# Nanobody variants against a bacterial SCP2 sterol-binding domain-containing protein

Target, a bacterial SCP2 sterol-binding domain-containing protein: MNSARLNTIDEVIASMPQRFQPEASRKLQADFQWQISGPGGRNFCLRVNDGSLQVVDGLVPEPSVTFSTDDVTYLRLVNGDIKGMTAILTRKLTMRGSIYLASKMDVIFK

Starting nanobody: QVQLVESGGGLVQPGGSLRLSCAASGFTFDDDLVNWVRQPPGKGLEWVSGILIDGRYTTYADSVEGRFTIIRDNDKKMVYLQMTSLKTEDTAVYYCARYHTDDGGDGKNHEGQGTQVTVSS

The site on the target combines hydrophobic helix residues (M85, I88, L89, I99, Y100) with polar ones (T86, S103, K104, D106), strand residues M95 and R96, and loop residues K83 and G97.

All structures are predictions, and every effect on binding is computed from their interfaces rather than measured. Numbering runs sequentially along each chain, not by an antibody scheme, and residues belong to the binder unless marked as the target's. Each design is made from and compared with the parent, the best design so far. The first parent is the starting nanobody, which cannot be placed reliably on the target.

1. L52K in CDR2 and G107A in CDR3 together lower predicted affinity. One exchanges a hydrophobic side chain for a charged one, and the other adds a methyl group to a flexible position. Neither this design nor the parent has a dependable pose, so contacts cannot explain the difference.

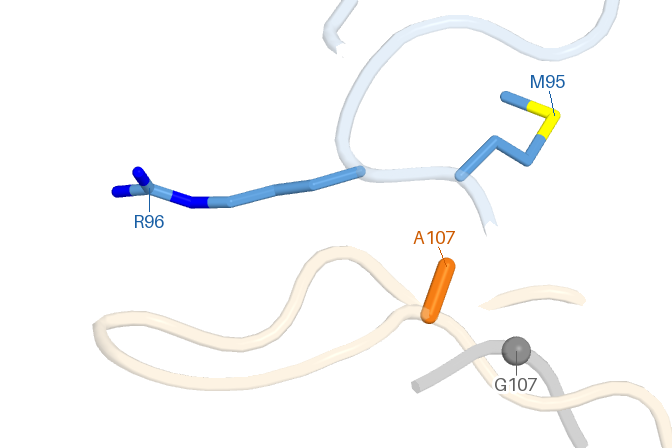
G107A near target M95 and R96, with the old side chain gray, the new one orange and target residues blue. These views use one predicted model apiece and draw its polar contacts as dashes; the text goes by what most predictions agree on, which may be fewer bonds.

2. L52Y, paired with T59V just beyond CDR2, underperforms in silico. The pair adds an aromatic ring and replaces the threonine hydroxyl with a methyl group. Placement remains uncertain, leaving the cause unclear, and the starting nanobody stays the parent.

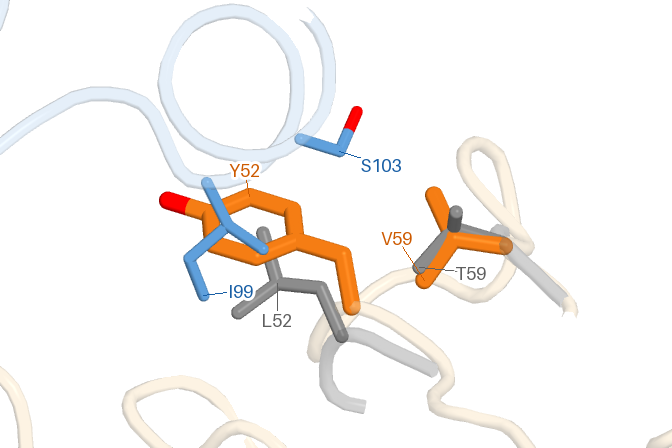
L52Y and T59V near target I99 and S103, with the old binder laid onto the new pose.

3. N109F, late in CDR3, greatly improves predicted binding and is carried forward. The nanobody now adopts a well-defined pose, with F109 resting against target M85, I88 and L89. A phenyl ring probably suits this hydrophobic patch because it buries nonpolar surface, whereas an asparagine amide would need hydrogen-bond partners.

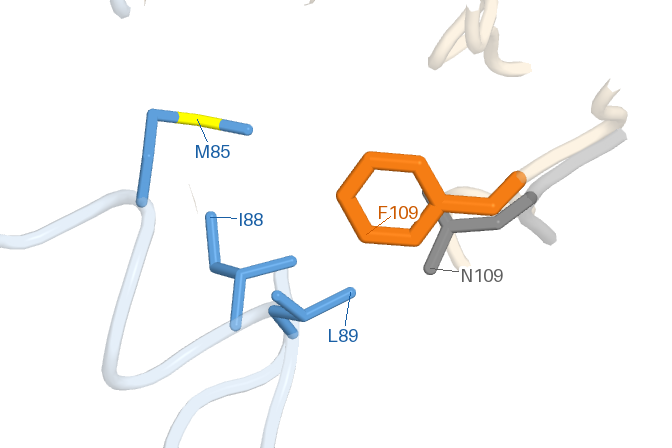
N109F with target M85, I88 and L89.

4. G107Q makes predicted affinity much lower. In the parent, G107 forms a backbone-to-backbone hydrogen bond with target M95. Glutamine still bonds to that backbone and adds packing, but V37 loses contact with target L89, and T101 with target I99. A side chain so close to the strand may disturb how the binder sits.

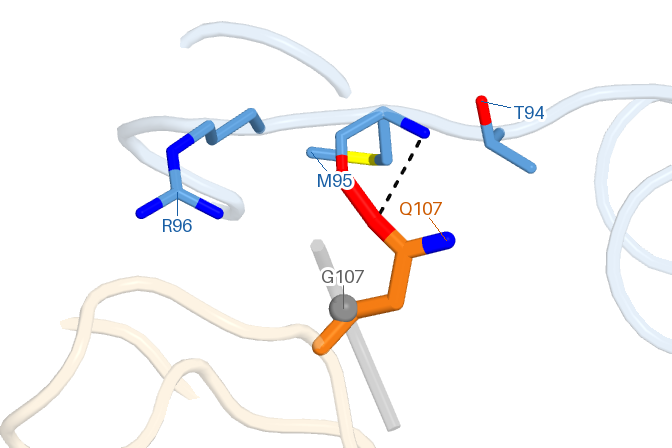
G107Q with target T94, M95 and R96.

5. R56S in CDR2 and G104D in CDR3 leave predicted binding essentially unchanged, and the parent stays. R56 only grazes target Y100, whereas S56 hydrogen-bonds to target K104. Position 104 goes from marginal contact with target R96 to a backbone hydrogen bond, and G105 bonds to target G97, while T101 leaves target I99. Gains and losses may cancel.

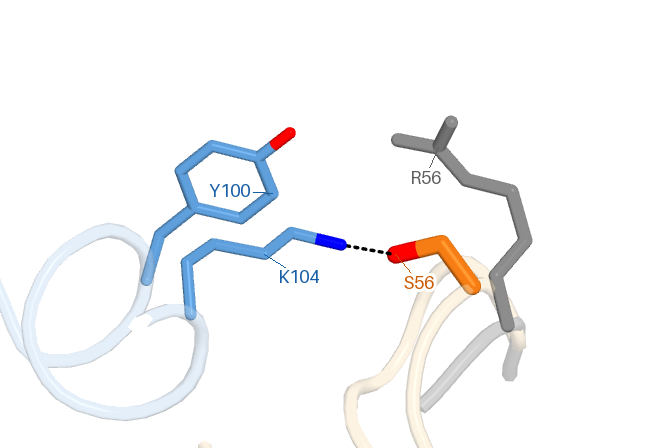
R56S with target Y100 and K104.

6. D32N in CDR1 and Y99W in CDR3 are together expected to hurt. Position 32 loses its faint contact with target I99, while tryptophan covers the same target residues as tyrosine: M85, I88, M95 and I99. Elsewhere, L52 leaves target Y100, and Y57 trades its packing on target S103 and bond to target D106 for contact with target V107. The larger ring may shift CDR2, though neither substitution is isolated.

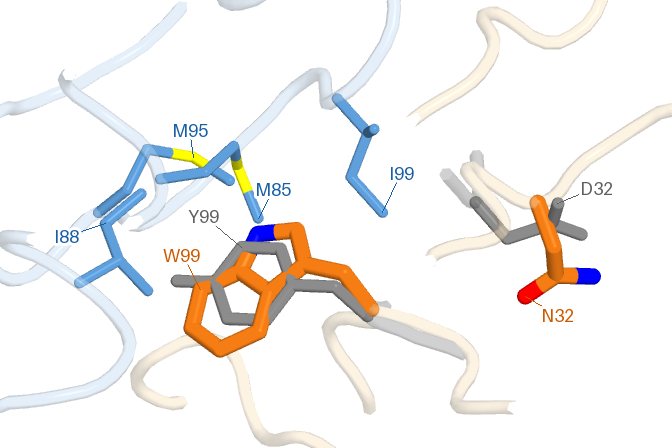
Y99W and D32N with target M85, I88, M95 and I99.

7. L52V and Y57K, both in CDR2, are predicted to impair binding severely. In the parent, L52 lies against target Y100 and S103, while Y57 contacts target S103 and hydrogen-bonds to target D106. The shorter valine hardly reaches target S103, and lysine only brushes target D106 and V107, forming no salt bridge. Lost packing along this helix is the likely cost.

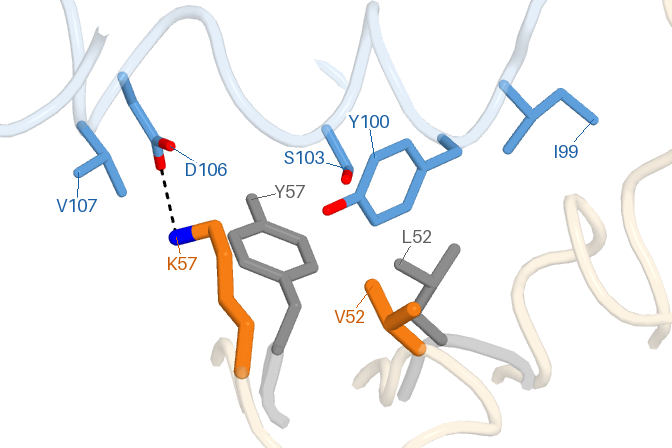
Y57K and L52V with target I99, Y100, S103, D106 and V107.

8. Y57S alone reduces predicted binding. Serine gives up tyrosine's packing against target S103 and D106, and the hydrogen bond to the latter, merely skimming target V107. L52 also leaves target Y100, although G105 gains a backbone bond to target G97. A hydroxyl seems insufficient here without the ring's reach and surface.

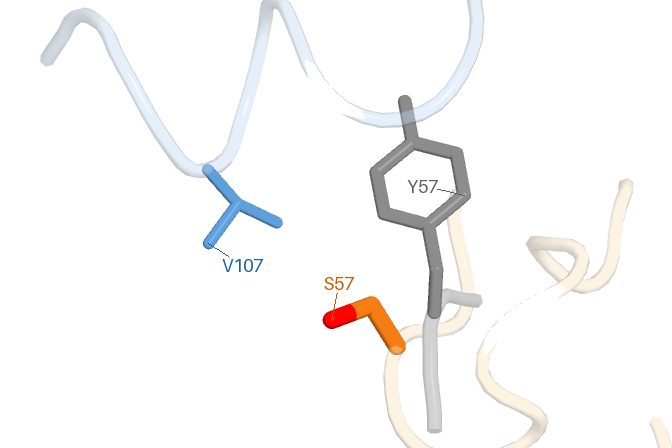
Y57S near target V107, with the old binder laid onto the new pose.

9. With L52G and Y57F, predicted affinity is lower. Neither position keeps a consistent hold on target Y100, S103 or D106, and L33 moves from target M85 to target I99, as it does in design 7. Glycine has no side chain to pack and phenylalanine no hydroxyl to bond, so either loss could be responsible.

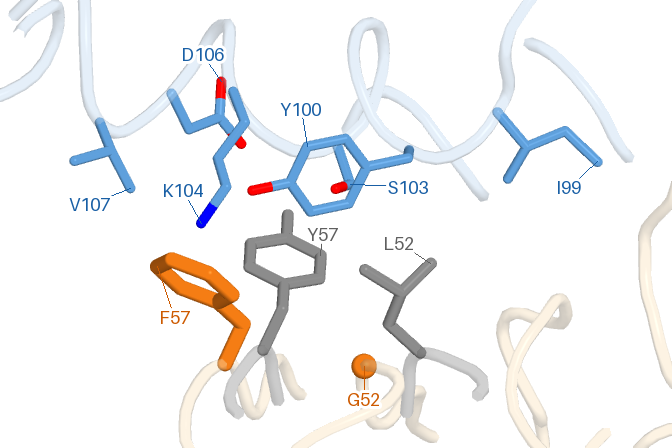
Y57F and L52G with target I99, Y100, S103, K104, D106 and V107.

10. G104D by itself underperforms in silico. The backbone bonds to target R96 and G97 seen in design 5 return, but packing is lost between Y57 and target D106 and between T101 and target I99. Added hydrogen bonds thus do not guarantee a gain, and the comparison suggests that R56S offsets a cost in design 5.

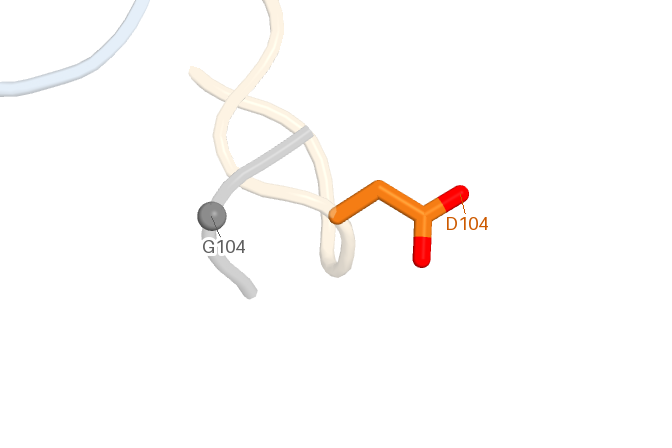
G104D, with the old binder laid onto the new pose.

11. V34M at the edge of CDR1 and I53F in CDR2 give higher predicted affinity, and both enter the parent. Unlike isoleucine, F53 reaches target Y100, and the backbones of G104 and G105 now bond to that of target G97. Position 34 has no lasting target contact before or after. Aromatic packing is a plausible explanation, but an indirect contribution from M34 cannot be excluded.

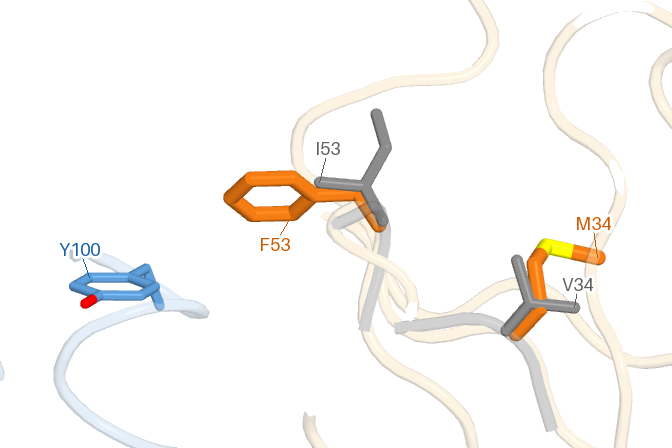
I53F and V34M with target Y100.

12. H100Y and G104D, both in CDR3, leave predicted binding about level with the new parent and are not kept. Either ring at position 100 only grazes target I99. Position 104 switches its backbone bond from target G97 to target R96, and binder D106 gains packing on that arginine as T101 leaves target I99. The exchange appears roughly even.

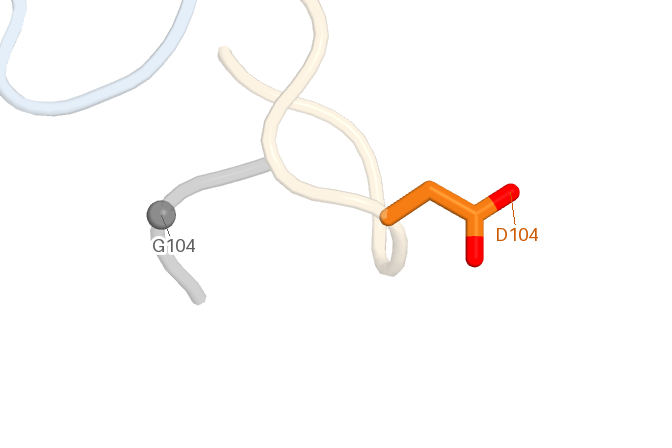
G104D, with the old binder superimposed on the new pose.

13. Y57S with G107F sharply reduces predicted binding. S57 loses tyrosine's contacts with target S103 and D106. F107 keeps the backbone bond to target M95 and spreads over target M95 through I99 and A102, while T101 and G104 rearrange as in design 12. The drop exceeds that for Y57S alone on the earlier parent, suggesting that bulk at 107 is costly despite its added contacts.

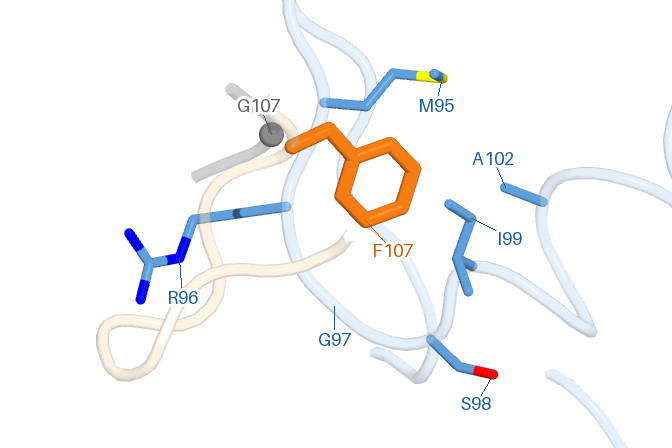
G107F with target M95, R96, G97, S98, I99 and A102.

14. H100Y alone has little effect on predicted affinity, so the parent is retained. Tyrosine, like histidine, sits at the fringe of target I99. CDR3 contacts shift toward target R96 much as in design 12, so that shift does not require G104D.

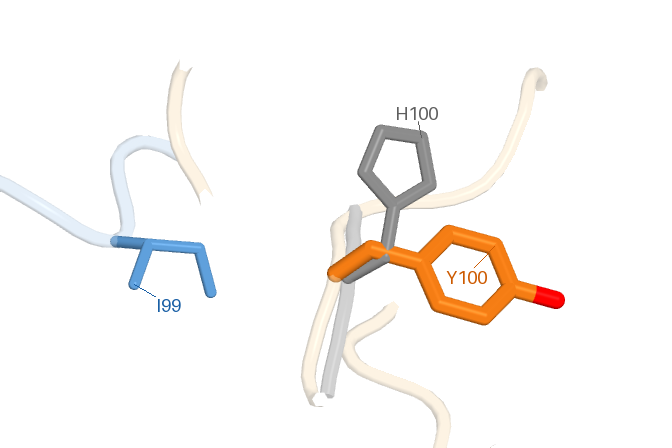
H100Y with target I99.

15. With G104L, predicted binding is about the same, and the parent stays. The backbone bond again moves from target G97 to target R96, binder D106 meets that arginine, and T101 leaves target I99. Leucine itself finds nothing to pack against, suggesting that this position contributes mainly through its backbone.

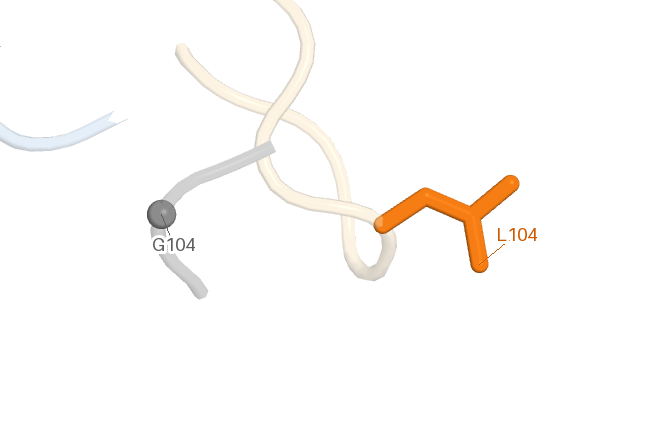
G104L, with the old binder laid onto the new pose.

16. Y57S combined with T101G in CDR3 is expected to hurt greatly. In the parent, Y57 engages target S103 and D106, while T101 bonds to the backbone of target G97 and rests on target I99. The variant can no longer be positioned with confidence, perhaps because two loops lose support at once.

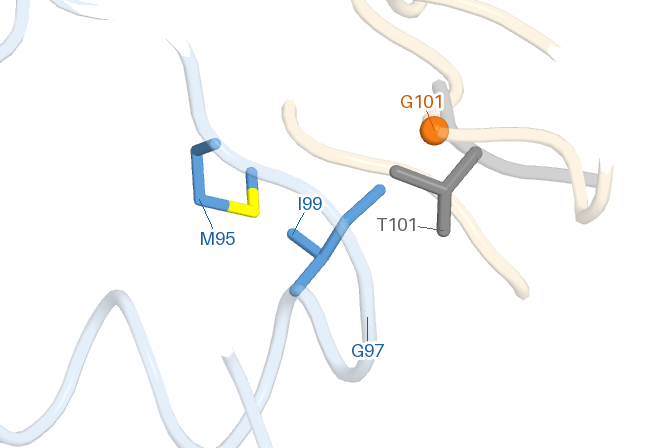
T101G with target M95, G97 and I99.

17. R56S with H100Y outperforms the parent in silico, and both are carried forward. Where R56 has no stable contact, S56 hydrogen-bonds to target K104. Binder Y100 stays peripheral, and CDR3 shifts as in design 14. Since H100Y alone is neutral, the gain points to R56S, at least in this background. A small, uncharged hydroxyl probably suits the target lysine better than another positive charge.

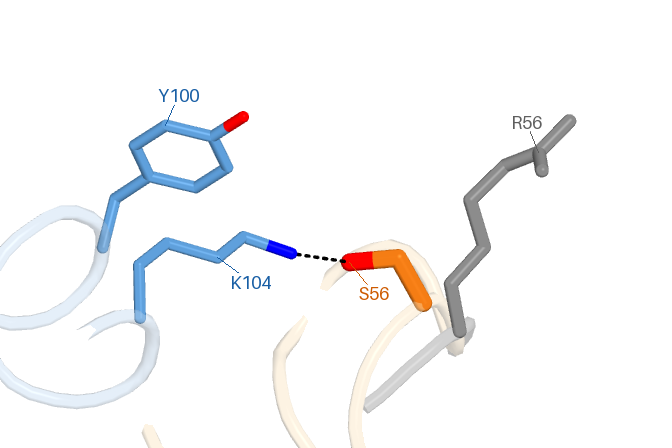
R56S with target Y100 and K104.

18. T101D and D106I, both in CDR3, are predicted to impair binding. D101 loses threonine's hydrogen bond to the backbone of target G97 and scarcely meets target G97 or I99. I106 still lies against target R96 but cannot form aspartate's salt bridge. Either missing polar interaction could account for the decline.

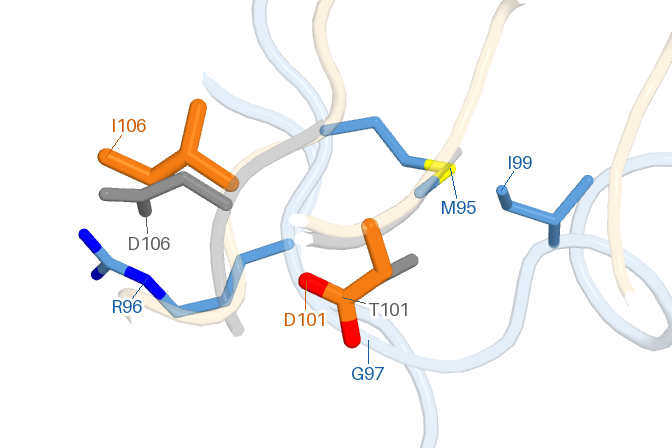
D106I and T101D with target M95, R96, G97 and I99.

19. Y100K in the binder leaves predicted affinity roughly unchanged and is not adopted. Lysine, like tyrosine, only brushes target I99. T101 gains packing on target R96 and I99, while the bonds from S56 to target K104 and from G105 to target G97 disappear. Position 100 seems tolerant, probably because it lies at the interface edge.

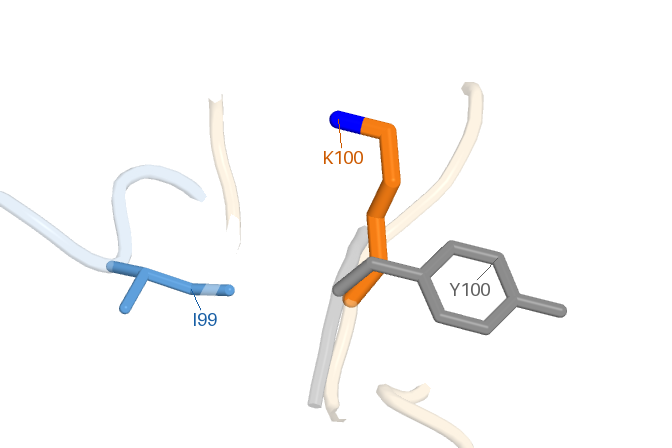
Y100K with target I99.

The best overall is design 17, which carries V34M, I53F, R56S, H100Y and N109F. Its predicted binding is far better than that of the start, and its interface is modelled with confidence.

Final sequence: QVQLVESGGGLVQPGGSLRLSCAASGFTFDDDLMNWVRQPPGKGLEWVSGILFDGSYTTYADSVEGRFTIIRDNDKKMVYLQMTSLKTEDTAVYYCARYYTDDGGDGKFHEGQGTQVTVSS

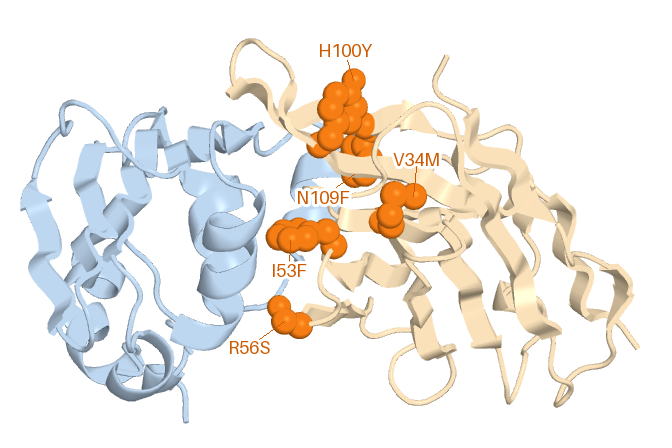
The whole final complex, with the target pale blue, the binder pale orange and side chains that differ from the start as orange spheres.

The predictions favor a binder that covers the hydrophobic patch around target M85, I88 and L89. Phenylalanine at 109 gives the clearest gain, and L33, V37, L45, W47 and Y99 share this surface, with D62 forming a salt bridge to target K83 beside it.

Along the target helix bearing Y100, S103, K104 and D106, the favored CDR2 has leucine at 52, an aromatic ring at 53 (tested only with M34), a small polar residue at 56, and tyrosine at 57 for both packing and hydrogen bonding. Against target M95, R96 and G97, the favored CDR3 offers backbone hydrogen bonds from glycines 104, 105 and 107, a threonine at 101, and an acidic residue at 106 to pair with the arginine. Binder position 100 accepts histidine, tyrosine or lysine.

The predictions argue against adding a side chain at 107 or replacing Y57, and show no benefit from enlarging G104. On the weaker evidence of paired substitutions, they also disfavor shrinking L52, enlarging Y99, and removing the polar contacts of binder T101 and D106.